Biochemist: The target is bacterial bS20, a protein of the small ribosomal subunit, and the binder is an antibody Fv.

Target: MPHHKSCIKRVRTSKEQHDRNRAFRSQYRSSIRELRTETNKEEAARKYNHVVSIIDQATSRGLIHKNNAARNKSRLALFVNKLP

Starting Fv: VH: EVQLLESGGGLVQPGGSLRLSCAASGFSIDDFLMSWVRQAPGKGLEWVSSILIELDLIYYADSVKGRFTISRDNSKNTLYLQMNSLRAEDTAVYYCARTSLVVTGSPADGSVWGQGTTVTVSS VL: QAVLTQPASLSASPGASASLTCTLRSGFNVGYFSIYWYQQKPGSPPQYLLRYLSDSVKQQGSGVPSRFSGSKDASANAGILLISGLQSEDEADYYCMILQVIAWVFGGGTKLTVL

A model of the two together, with the target as the first chain:
Amino acid sequence: MPHHKSCIKRVRTSKEQHDRNRAFRSQYRSSIRELRTETNKEEAARKYNHVVSIIDQATSRGLIHKNNAARNKSRLALFVNKLP
Amino acid sequence: EVQLLESGGGLVQPGGSLRLSCAASGFSIDDFLMSWVRQAPGKGLEWVSSILIELDLIYYADSVKGRFTISRDNSKNTLYLQMNSLRAEDTAVYYCARTSLVVTGSPADGSVWGQGTTVTVSS
Amino acid sequence: QAVLTQPASLSASPGASASLTCTLRSGFNVGYFSIYWYQQKPGSPPQYLLRYLSDSVKQQGSGVPSRFSGSKDASANAGILLISGLQSEDEADYYCMILQVIAWVFGGGTKLTVL
């Protein structure tokens, strides 16, 4: 049976993970927004590399589903390709 | 069960044409980044072309732009590389490869290669 | 344009470790890329070894021994393939690769000799 102190520790650790996930989701949305407002193709390709790393981290944390991750990467790749 | 099988290689004169095929089994080519990679004798690996089939998004290496065309037949689950205006420097083993866009730890995340098909461009 | 640079050759003794570097050109952040590693033996196609973005986001190829592992050296802007407990069968060419959008960028390859 878990010790009473170990139950309290688990509650604090769970809250810390929740706060980190919320901050990460904000970074995730911001990085996509920053890419979508880019008009230079080469800079967009560089920002795309950063966004992809964030998408993969989000998928690993279970914050987005892998099907959404694949779709987001593909659609953002198309956005970059279509820039003049 | 996941397999890629290249075919269509052979001997061809400079200026000639050849079409390579890559028959995929065990997965749908629609779901992955599909690519051609080549290796000239005694040389390193050189990327040739990639396609994201669902979005019809295609990239080519500068060395083949305007001469090579990547395509597919989804009903046959087969990738193609049409090679025109062939040059001696196009002599290589041509590999087909599948790559996942996501890293989730599943077996589908890996990179899969075929065994290659040899193209020789010589007079 | 992204460029990956690998040393042409490396030698190490059986049972030792080899650290194969894959340096990304400045102006690109190695931390943003999954680094793919491939092994190729003479007369054979390349074999996928592993994919490494970070310790929490990585994937080992099917059947690839755990003595193969990926890491990064951020200060050198480089990916690293570590092979511990070297065996004679590890003698091969090793390539690193990254995806720049959907284009592949290969390193020149490292010939590992196990003596």
């Amino acid at each position: 049976m878990p010790h009473h102190k170990s139950c309290i520790k688990r509650v604090r650790t769970s809250k810390e993970q929740h706060d980190r996930n919320r901050a990460f989701r904000s970074q995730y949305r911001s990085s996509i927004r920053e890419l979508r407002t880019e008009t230079n193709k080469e800079e967009a390709a560089r920002k795309y590399n950063h966004v992809v790393s964030i998408i993969d981290q989000a998928t690993s944390r279970g914050l987005i589903h892998k099907n959404n991750a694949a779709r987001n990467k593909s659609r953002l790749a198309l956005f970059v390709n279509k820039l003049p | 069960e996941v397999q890629l099988l290249e075919s269509g290689g052979g001997l061809v004169q400079p200026g000639g044409s050849l079409r390579l095929s890559c028959a995929a089994s065990g997965f749908s080519i629609d779901d992955f980044l599909m690519s051609w990679v080549r290796q000239a004798p005694g040389k390193g690996l050189e990327w040739v072309s990639s396609i994201l089939i669902e979005l019809d998004l295609i990239y080519y290496a500068d060395s083949v732009k305007g001469r090579f065309t990547i395509s597919r037949d989804n009903s046959k689950n087969t990738l193609y590389l049409q090679m025109n205006s062939l040059r001696a420097e196009d002599t290589a083993v041509y590999y087909c490869a599948r790559t996942s866009l996501v890293v989730t730890g599943s077996p589908a995340d890996g990179s899969v290669w075929g065994q290659g098909t040899t193209v020789t461009v010589s007079s | 344009q992204a460029v990956l640079t690998q040393p042409a050759s490396l030698s190490a003794s059986p049972g030792a470790s080899a650290s194969l570097t894959c340096t990304l050109r400045s102006g690109f952040n190695v931390g943003y890329f999954s680094i793919y590693w491939y092994q190729q033996k003479p007369g054979s196609p390349p074999q996928y070894l592993l994919r490494y973005l970070s310790d929490s986001v990585k994937q080992q190829g099917s059947g690839v021994p755990s003595r193969f592992s990926g890491s990064k050296d951020a200060s050198a802007n480089a990916g690293i393939l570590l092979i511990s407990g070297l065996q004679s069968e590890d003698e091969a060419d090793y390539y690193c690769m990254i995806l720049q959008v959907i284009a592949w960028v290969f390193g020149g390859g490292t010939k590992l000799t196990v003596l």

Where is the site?

Structural biologist: On a helical surface spanning target A45 to N81. Every structure and outcome here is predicted; none is measured. Binder residues are marked HC or LC, for heavy or light chain, and numbered sequentially along each. The LC loops mainly cover target A45 to S60, HC CDR3 meets target K66 to K73, and HC CDR2 lies along target S74 to N81.

Biochemist: Does LC V101W give stronger binding than the starting design?

Structural biologist: No, predicted binding weakens sharply. This CDR3 valine sits against target A45, Y48 and A77, and with tryptophan the Fv cannot be placed reliably. The double ring is probably too large for that space.

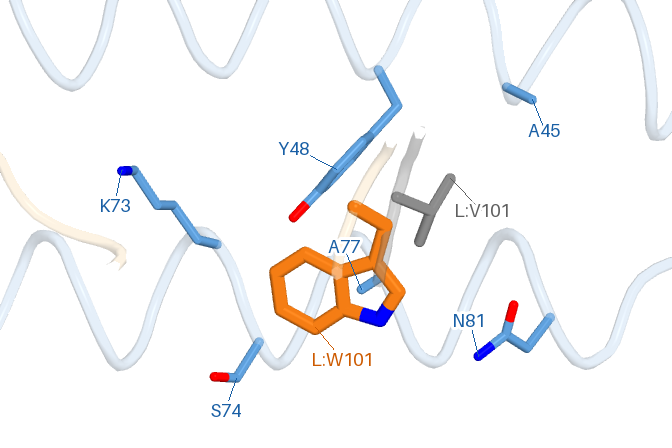
LC V101W near target A45, Y48 and A77, with the old side chain gray, the new one orange and target residues blue. Throughout, dashed lines are the polar contacts of just the one model drawn; the discussion ignores those that don't recur across predictions.

Biochemist: Is LC V57G likely to hurt the interaction?

Structural biologist: Yes, it likely hurts a great deal. The CDR2 valine rests against target D56 and Q57, while the glycine variant has no dependable binding geometry. Removing the side chain may both cost packing and loosen the loop.

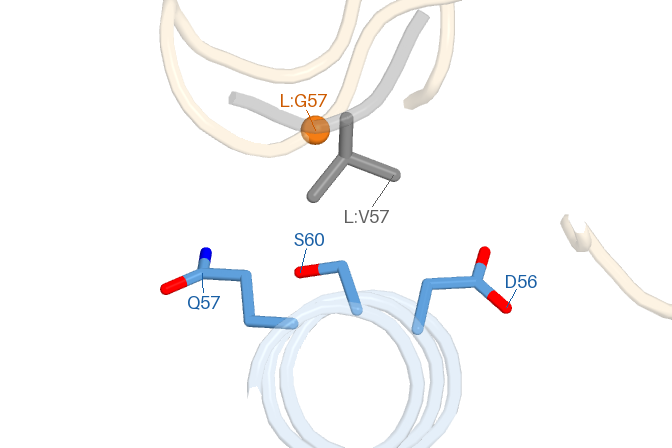
LC V57G beside target D56, Q57 and S60.

Biochemist: Does HC L52I improve binding, or is it a liability?

Structural biologist: It improves predicted binding, and this variant becomes the running best. Both side chains touch target S74 from CDR2, so the contacts don't explain the gain. Isoleucine branches nearer the backbone and may fit more snugly.

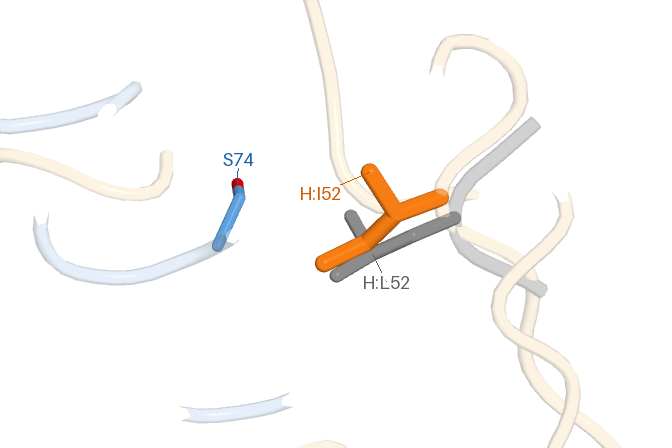
HC L52I beside target S74.

Biochemist: Do LC Y32I and LC V57Y bring stronger binding than the running best?

Structural biologist: No, modelled binding weakens. LC I32 keeps the CDR1 contacts with target N49 and H50. LC Y57 leaves target Q57 for D56 and S60, hydrogen bonding to the aspartate. Despite some new contacts elsewhere, LC S56 loses its backbone hydrogen bond to target S60, and LC F28 leaves target R46. Either edit could be responsible.

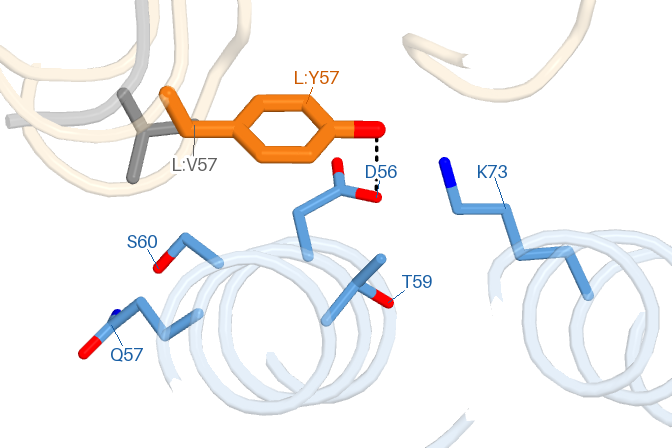
LC V57Y near target D56, Q57 and S60.

Biochemist: Would you expect LC G27Y to hurt?

Structural biologist: No, the interaction probably stays about the same, and the edit isn't kept. The CDR1 glycine's backbone hydrogen bonds to target R46. Tyrosine instead lies against that arginine and bonds to target E43, apparently an even trade.

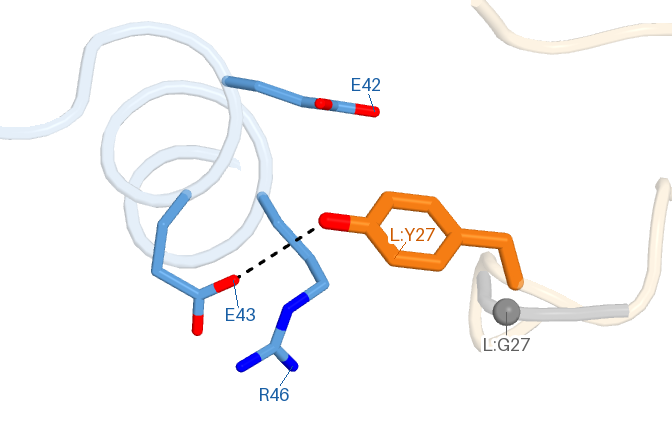
LC G27Y near target E42, E43 and R46.

Biochemist: Are HC I52V and LC V57I an improvement or a liability?

Structural biologist: A predicted liability. The shorter HC V52 only grazes target S74. LC I57 keeps target Q57 and reaches S60, but the backbone bond from LC S56 to that serine disappears. Too little bulk at one position or too much at the other could account for it.

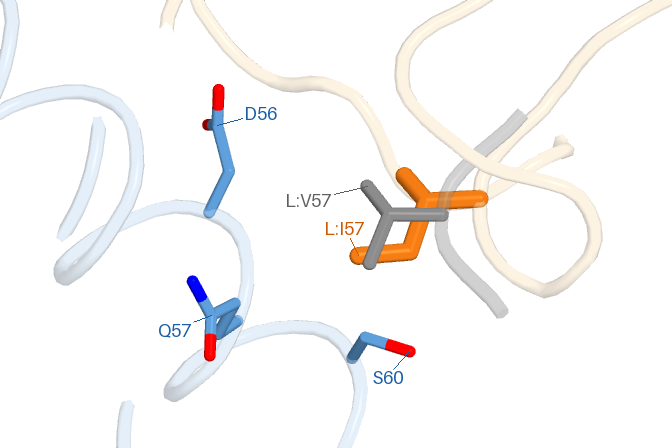
LC V57I beside target D56, Q57 and S60.

Biochemist: Do HC I52Y and LC S56N strengthen binding?

Structural biologist: No, computed binding is much weaker. HC Y52 still meets target S74, and LC N56 retains the backbone bond to target S60, though LC V101 loses target A45. That hardly explains so large a drop. The ring may crowd the helix, but the edits aren't separated.

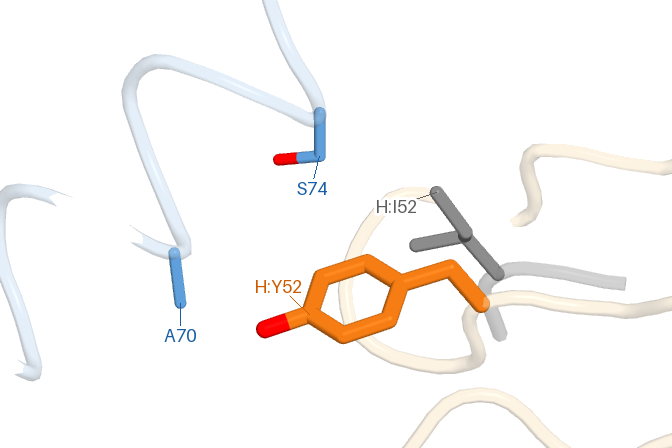
HC I52Y near target A70 and S74.

Biochemist: Is HC V103R likely to do harm?

Structural biologist: Yes, it likely does. The valine brushes target D56 and T59, whereas arginine skims target N67 and A70. Its CDR3 neighbours shift: HC L101 loses its backbone bond to target K73, HC T104 leaves target K66, and HC V102 trades target A70 for a backbone bond to S74. The long, charged side chain seems to unseat the loop.

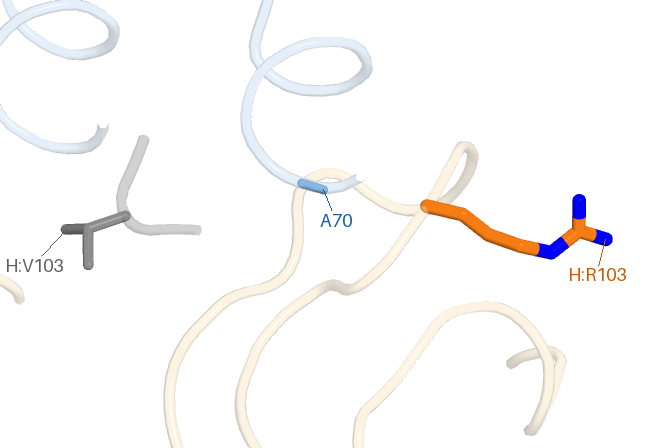
HC V103R near target A70, with the old binder laid onto the new pose.

Biochemist: Do LC F33Y and LC I102P help binding or hinder it?

Structural biologist: They're predicted to hinder it severely. Beforehand, LC F33 in CDR1 contacts target N49, and LC I102 in CDR3 just reaches target A77. Afterwards, no trustworthy complex emerges. Proline restricts the backbone and could distort the loop, but this pair can't establish that.

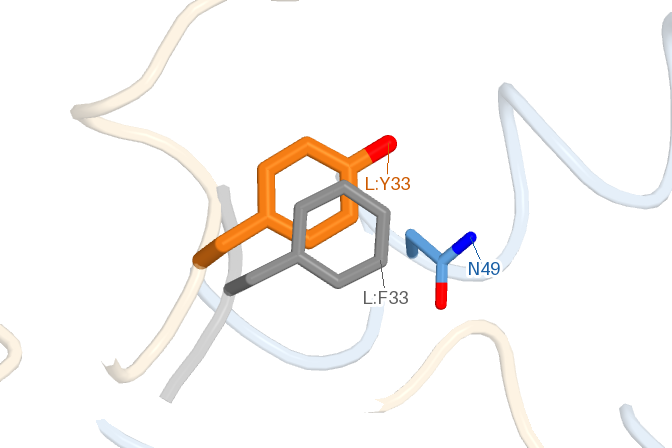
LC F33Y beside target N49.

Biochemist: Does HC V102D bind more strongly than the running best?

Structural biologist: No, predicted binding falls steeply. This CDR3 valine covers target A69 and A70, and aspartate gives up both for target K66. Even with a lysine nearby, a carboxylate is probably a poor match for that nonpolar patch.

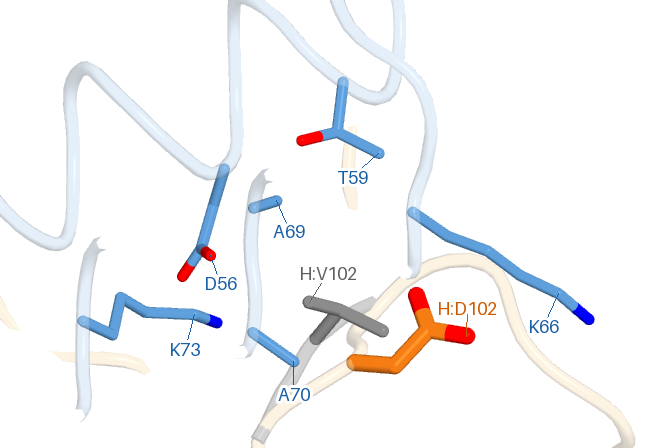
HC V102D near target K66, A69 and A70.

Biochemist: Are HC D30S and HC D56N likely to hurt?

Structural biologist: No, they should help, and both join the running best. Neither position, in CDR1 and CDR2 respectively, touches the target consistently before or after, although HC V103 now settles against target D56. Removing two negative charges may alter the loops indirectly, but the cause is unclear.

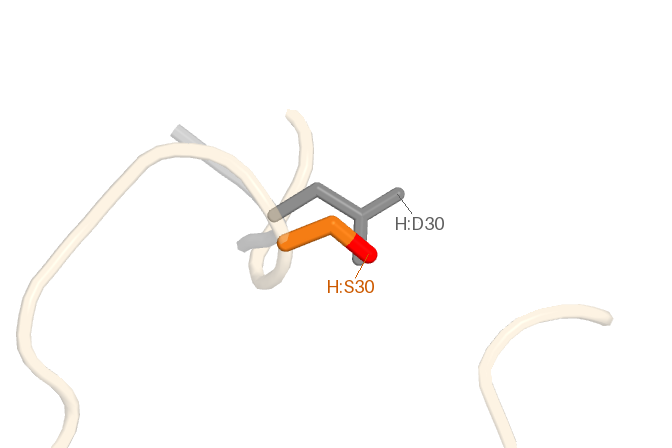
HC D30S, with no target residue close enough to be drawn.

Biochemist: Do LC Y32T and LC L99F improve binding, or are they a liability?

Structural biologist: A liability, by prediction. The small LC T32 keeps target H50 but loses N49, while LC F99 in CDR3, like the leucine, scarcely reaches that asparagine. HC L55 also loses target L78. Reduced packing is a plausible cause.

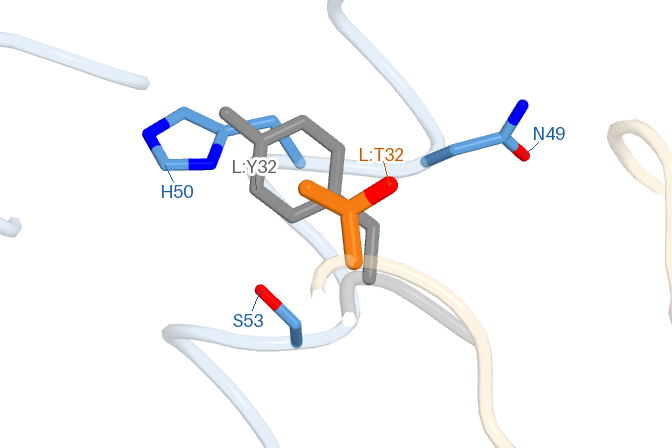
LC Y32T near target N49, H50 and S53.

Biochemist: Does LC F33R bring about stronger binding?

Structural biologist: No, binding is expected to weaken. Arginine still contacts target N49, but neighbouring LC Y32 no longer does. An aromatic ring may support this part of CDR1 better than a flexible, charged chain.

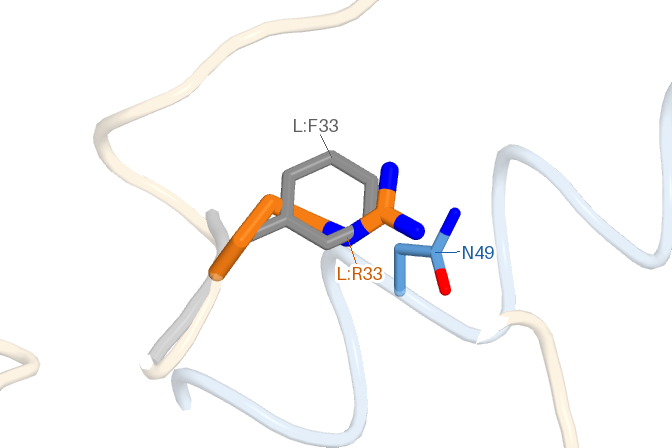
LC F33R beside target N49.

Biochemist: Would HC L55V and HC L57V hurt the interaction?

Structural biologist: No, they should strengthen it, and both are carried forward. In CDR2, HC V55 keeps target S74 and L78 while releasing R75, and HC V57 keeps target A77, L78 and N81. LC Y32 loses target N49. With no contact gained, the reason is uncertain; compact valines may simply sit more easily against the helix.

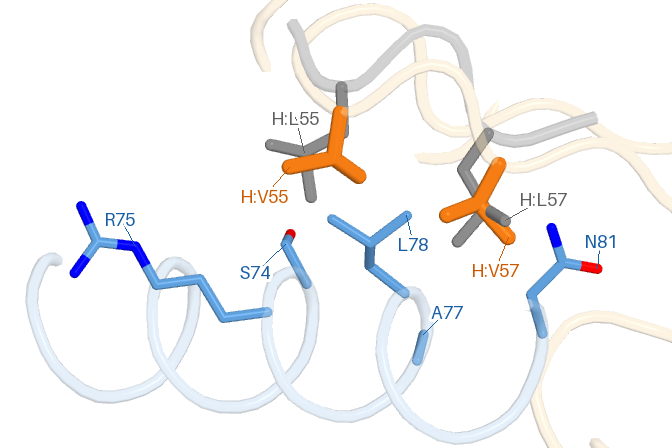
HC L55V and HC L57V near target S74, R75, A77, L78 and N81.

Biochemist: Are HC V57F and HC T104W a benefit or a liability?

Structural biologist: A large predicted liability. HC F57 keeps the valine's partners, but HC W104 loses the threonine's contact with target K66 and finds no stable replacement. HC Y59, HC V103 and LC F28 also part from target N81, D56 and R46, respectively. Added bulk at either position may displace the Fv.

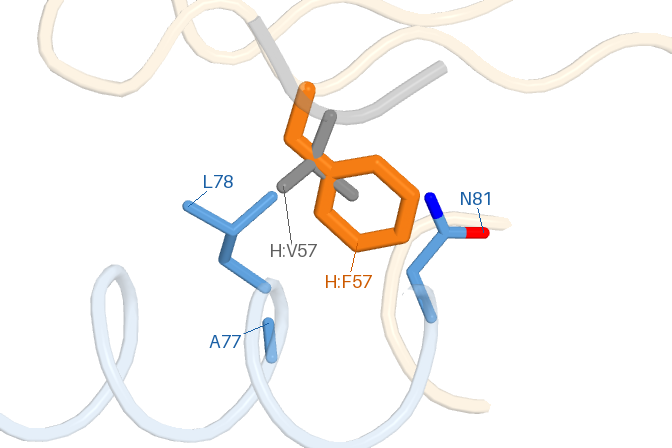
HC V57F near target A77, L78 and N81.

Biochemist: Do LC G27Y and LC Q100S give stronger binding?

Structural biologist: No, predicted binding roughly matches the running best, which stands. LC S100 in CDR3 hydrogen bonds to target N49, which the glutamine only brushes. LC Y27 swaps the backbone bond to target R46 for packing, and LC F28 loses that arginine. The gains and losses may cancel.

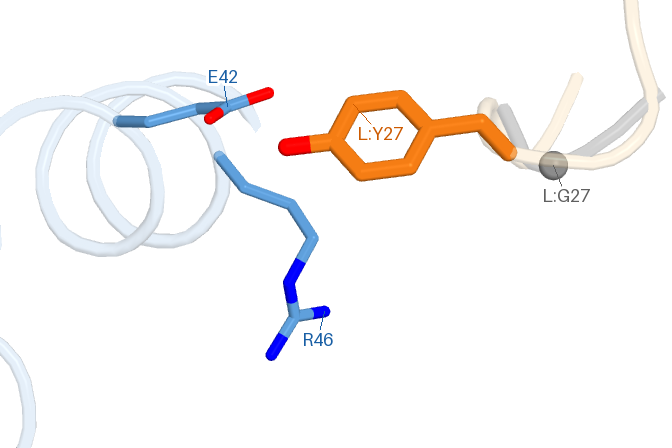
LC G27Y near target E42 and R46.

Biochemist: Are HC V57L and HC A108E likely to do harm?

Structural biologist: No, binding probably stays much the same, and neither is kept. The restored leucine meets the same target A77, L78 and N81, and LC Y32 regains target N49. HC position 108, in CDR3, makes no lasting contact with either side chain. This hints that HC L55V matters more in the earlier valine pair, though no variant isolates it.

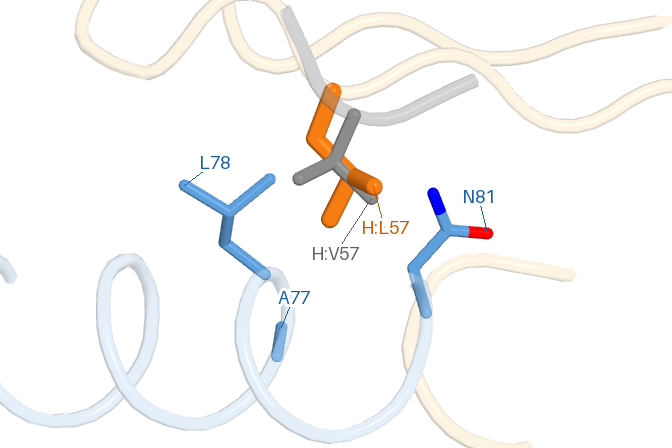
HC V57L near target A77, L78 and N81.

Biochemist: Do HC L101M and LC F33Y improve binding, or are they a liability?

Structural biologist: Neither; they're predicted to be neutral and aren't adopted. HC M101 keeps target A70 and the backbone bond to K73, adding packing against that lysine, while HC V103 loses target D56. LC Y33 still meets target N49. Its tolerance here suggests that LC I102P is the more damaging edit in the earlier pairing.

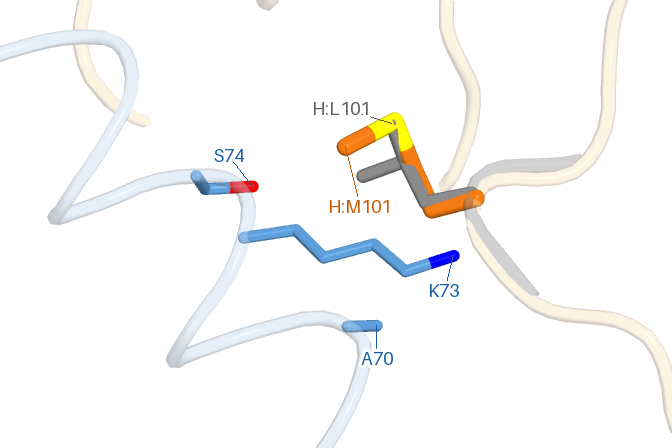
HC L101M near target A70, K73 and S74.

Biochemist: Which variant is best overall?

Structural biologist: The one combining HC D30S, L52I, L55V, D56N and L57V with an unchanged LC. It is predicted to bind far better than the start, and its interface is modelled with confidence.

Its sequence: VH: EVQLLESGGGLVQPGGSLRLSCAASGFSISDFLMSWVRQAPGKGLEWVSSIIIEVNVIYYADSVKGRFTISRDNSKNTLYLQMNSLRAEDTAVYYCARTSLVVTGSPADGSVWGQGTTVTVSS VL: QAVLTQPASLSASPGASASLTCTLRSGFNVGYFSIYWYQQKPGSPPQYLLRYLSDSVKQQGSGVPSRFSGSKDASANAGILLISGLQSEDEADYYCMILQVIAWVFGGGTKLTVL

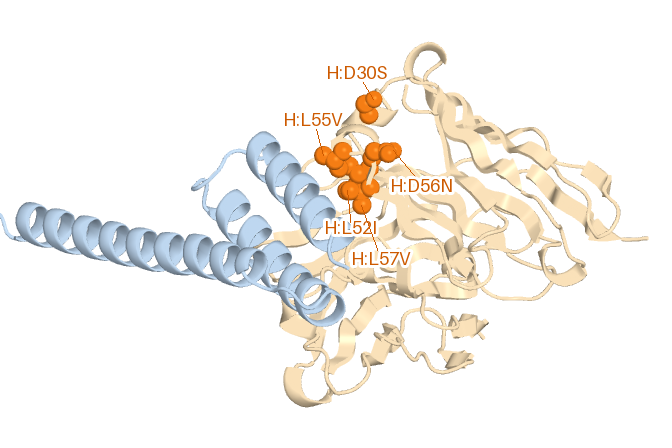
The whole final complex, with the target pale blue, the binder pale orange and side chains that differ from the start as orange spheres.

Biochemist: So what does this target want from a binder?

Structural biologist: The predictions favor modest nonpolar side chains against its helices. Along target S74 to N81, that means isoleucine at HC 52, valine at HC 55, and valine or leucine at HC 57. They favor HC V102 over target A69 and A70, LC V101 against target A45, Y48 and A77, and LC V57 beside target D56 and Q57.

They also lean toward aromatic rings at LC 32 and 33, near target H50 and N49, and uncharged residues at HC 30 and 56, though much of that evidence comes from paired edits. The best variant preserves backbone bonds from HC L101, LC G27 and LC S56 to target K73, R46 and S60, respectively.

They argue against aspartate at HC 102, arginine at HC 103 or LC 33, tryptophan at LC 101 and glycine at LC 57. Less certainly, they disfavor proline at LC 102 and large rings at HC 52, 57 or 104. Overall, close fit appears to count for more than added bulk or an extra hydrogen bond.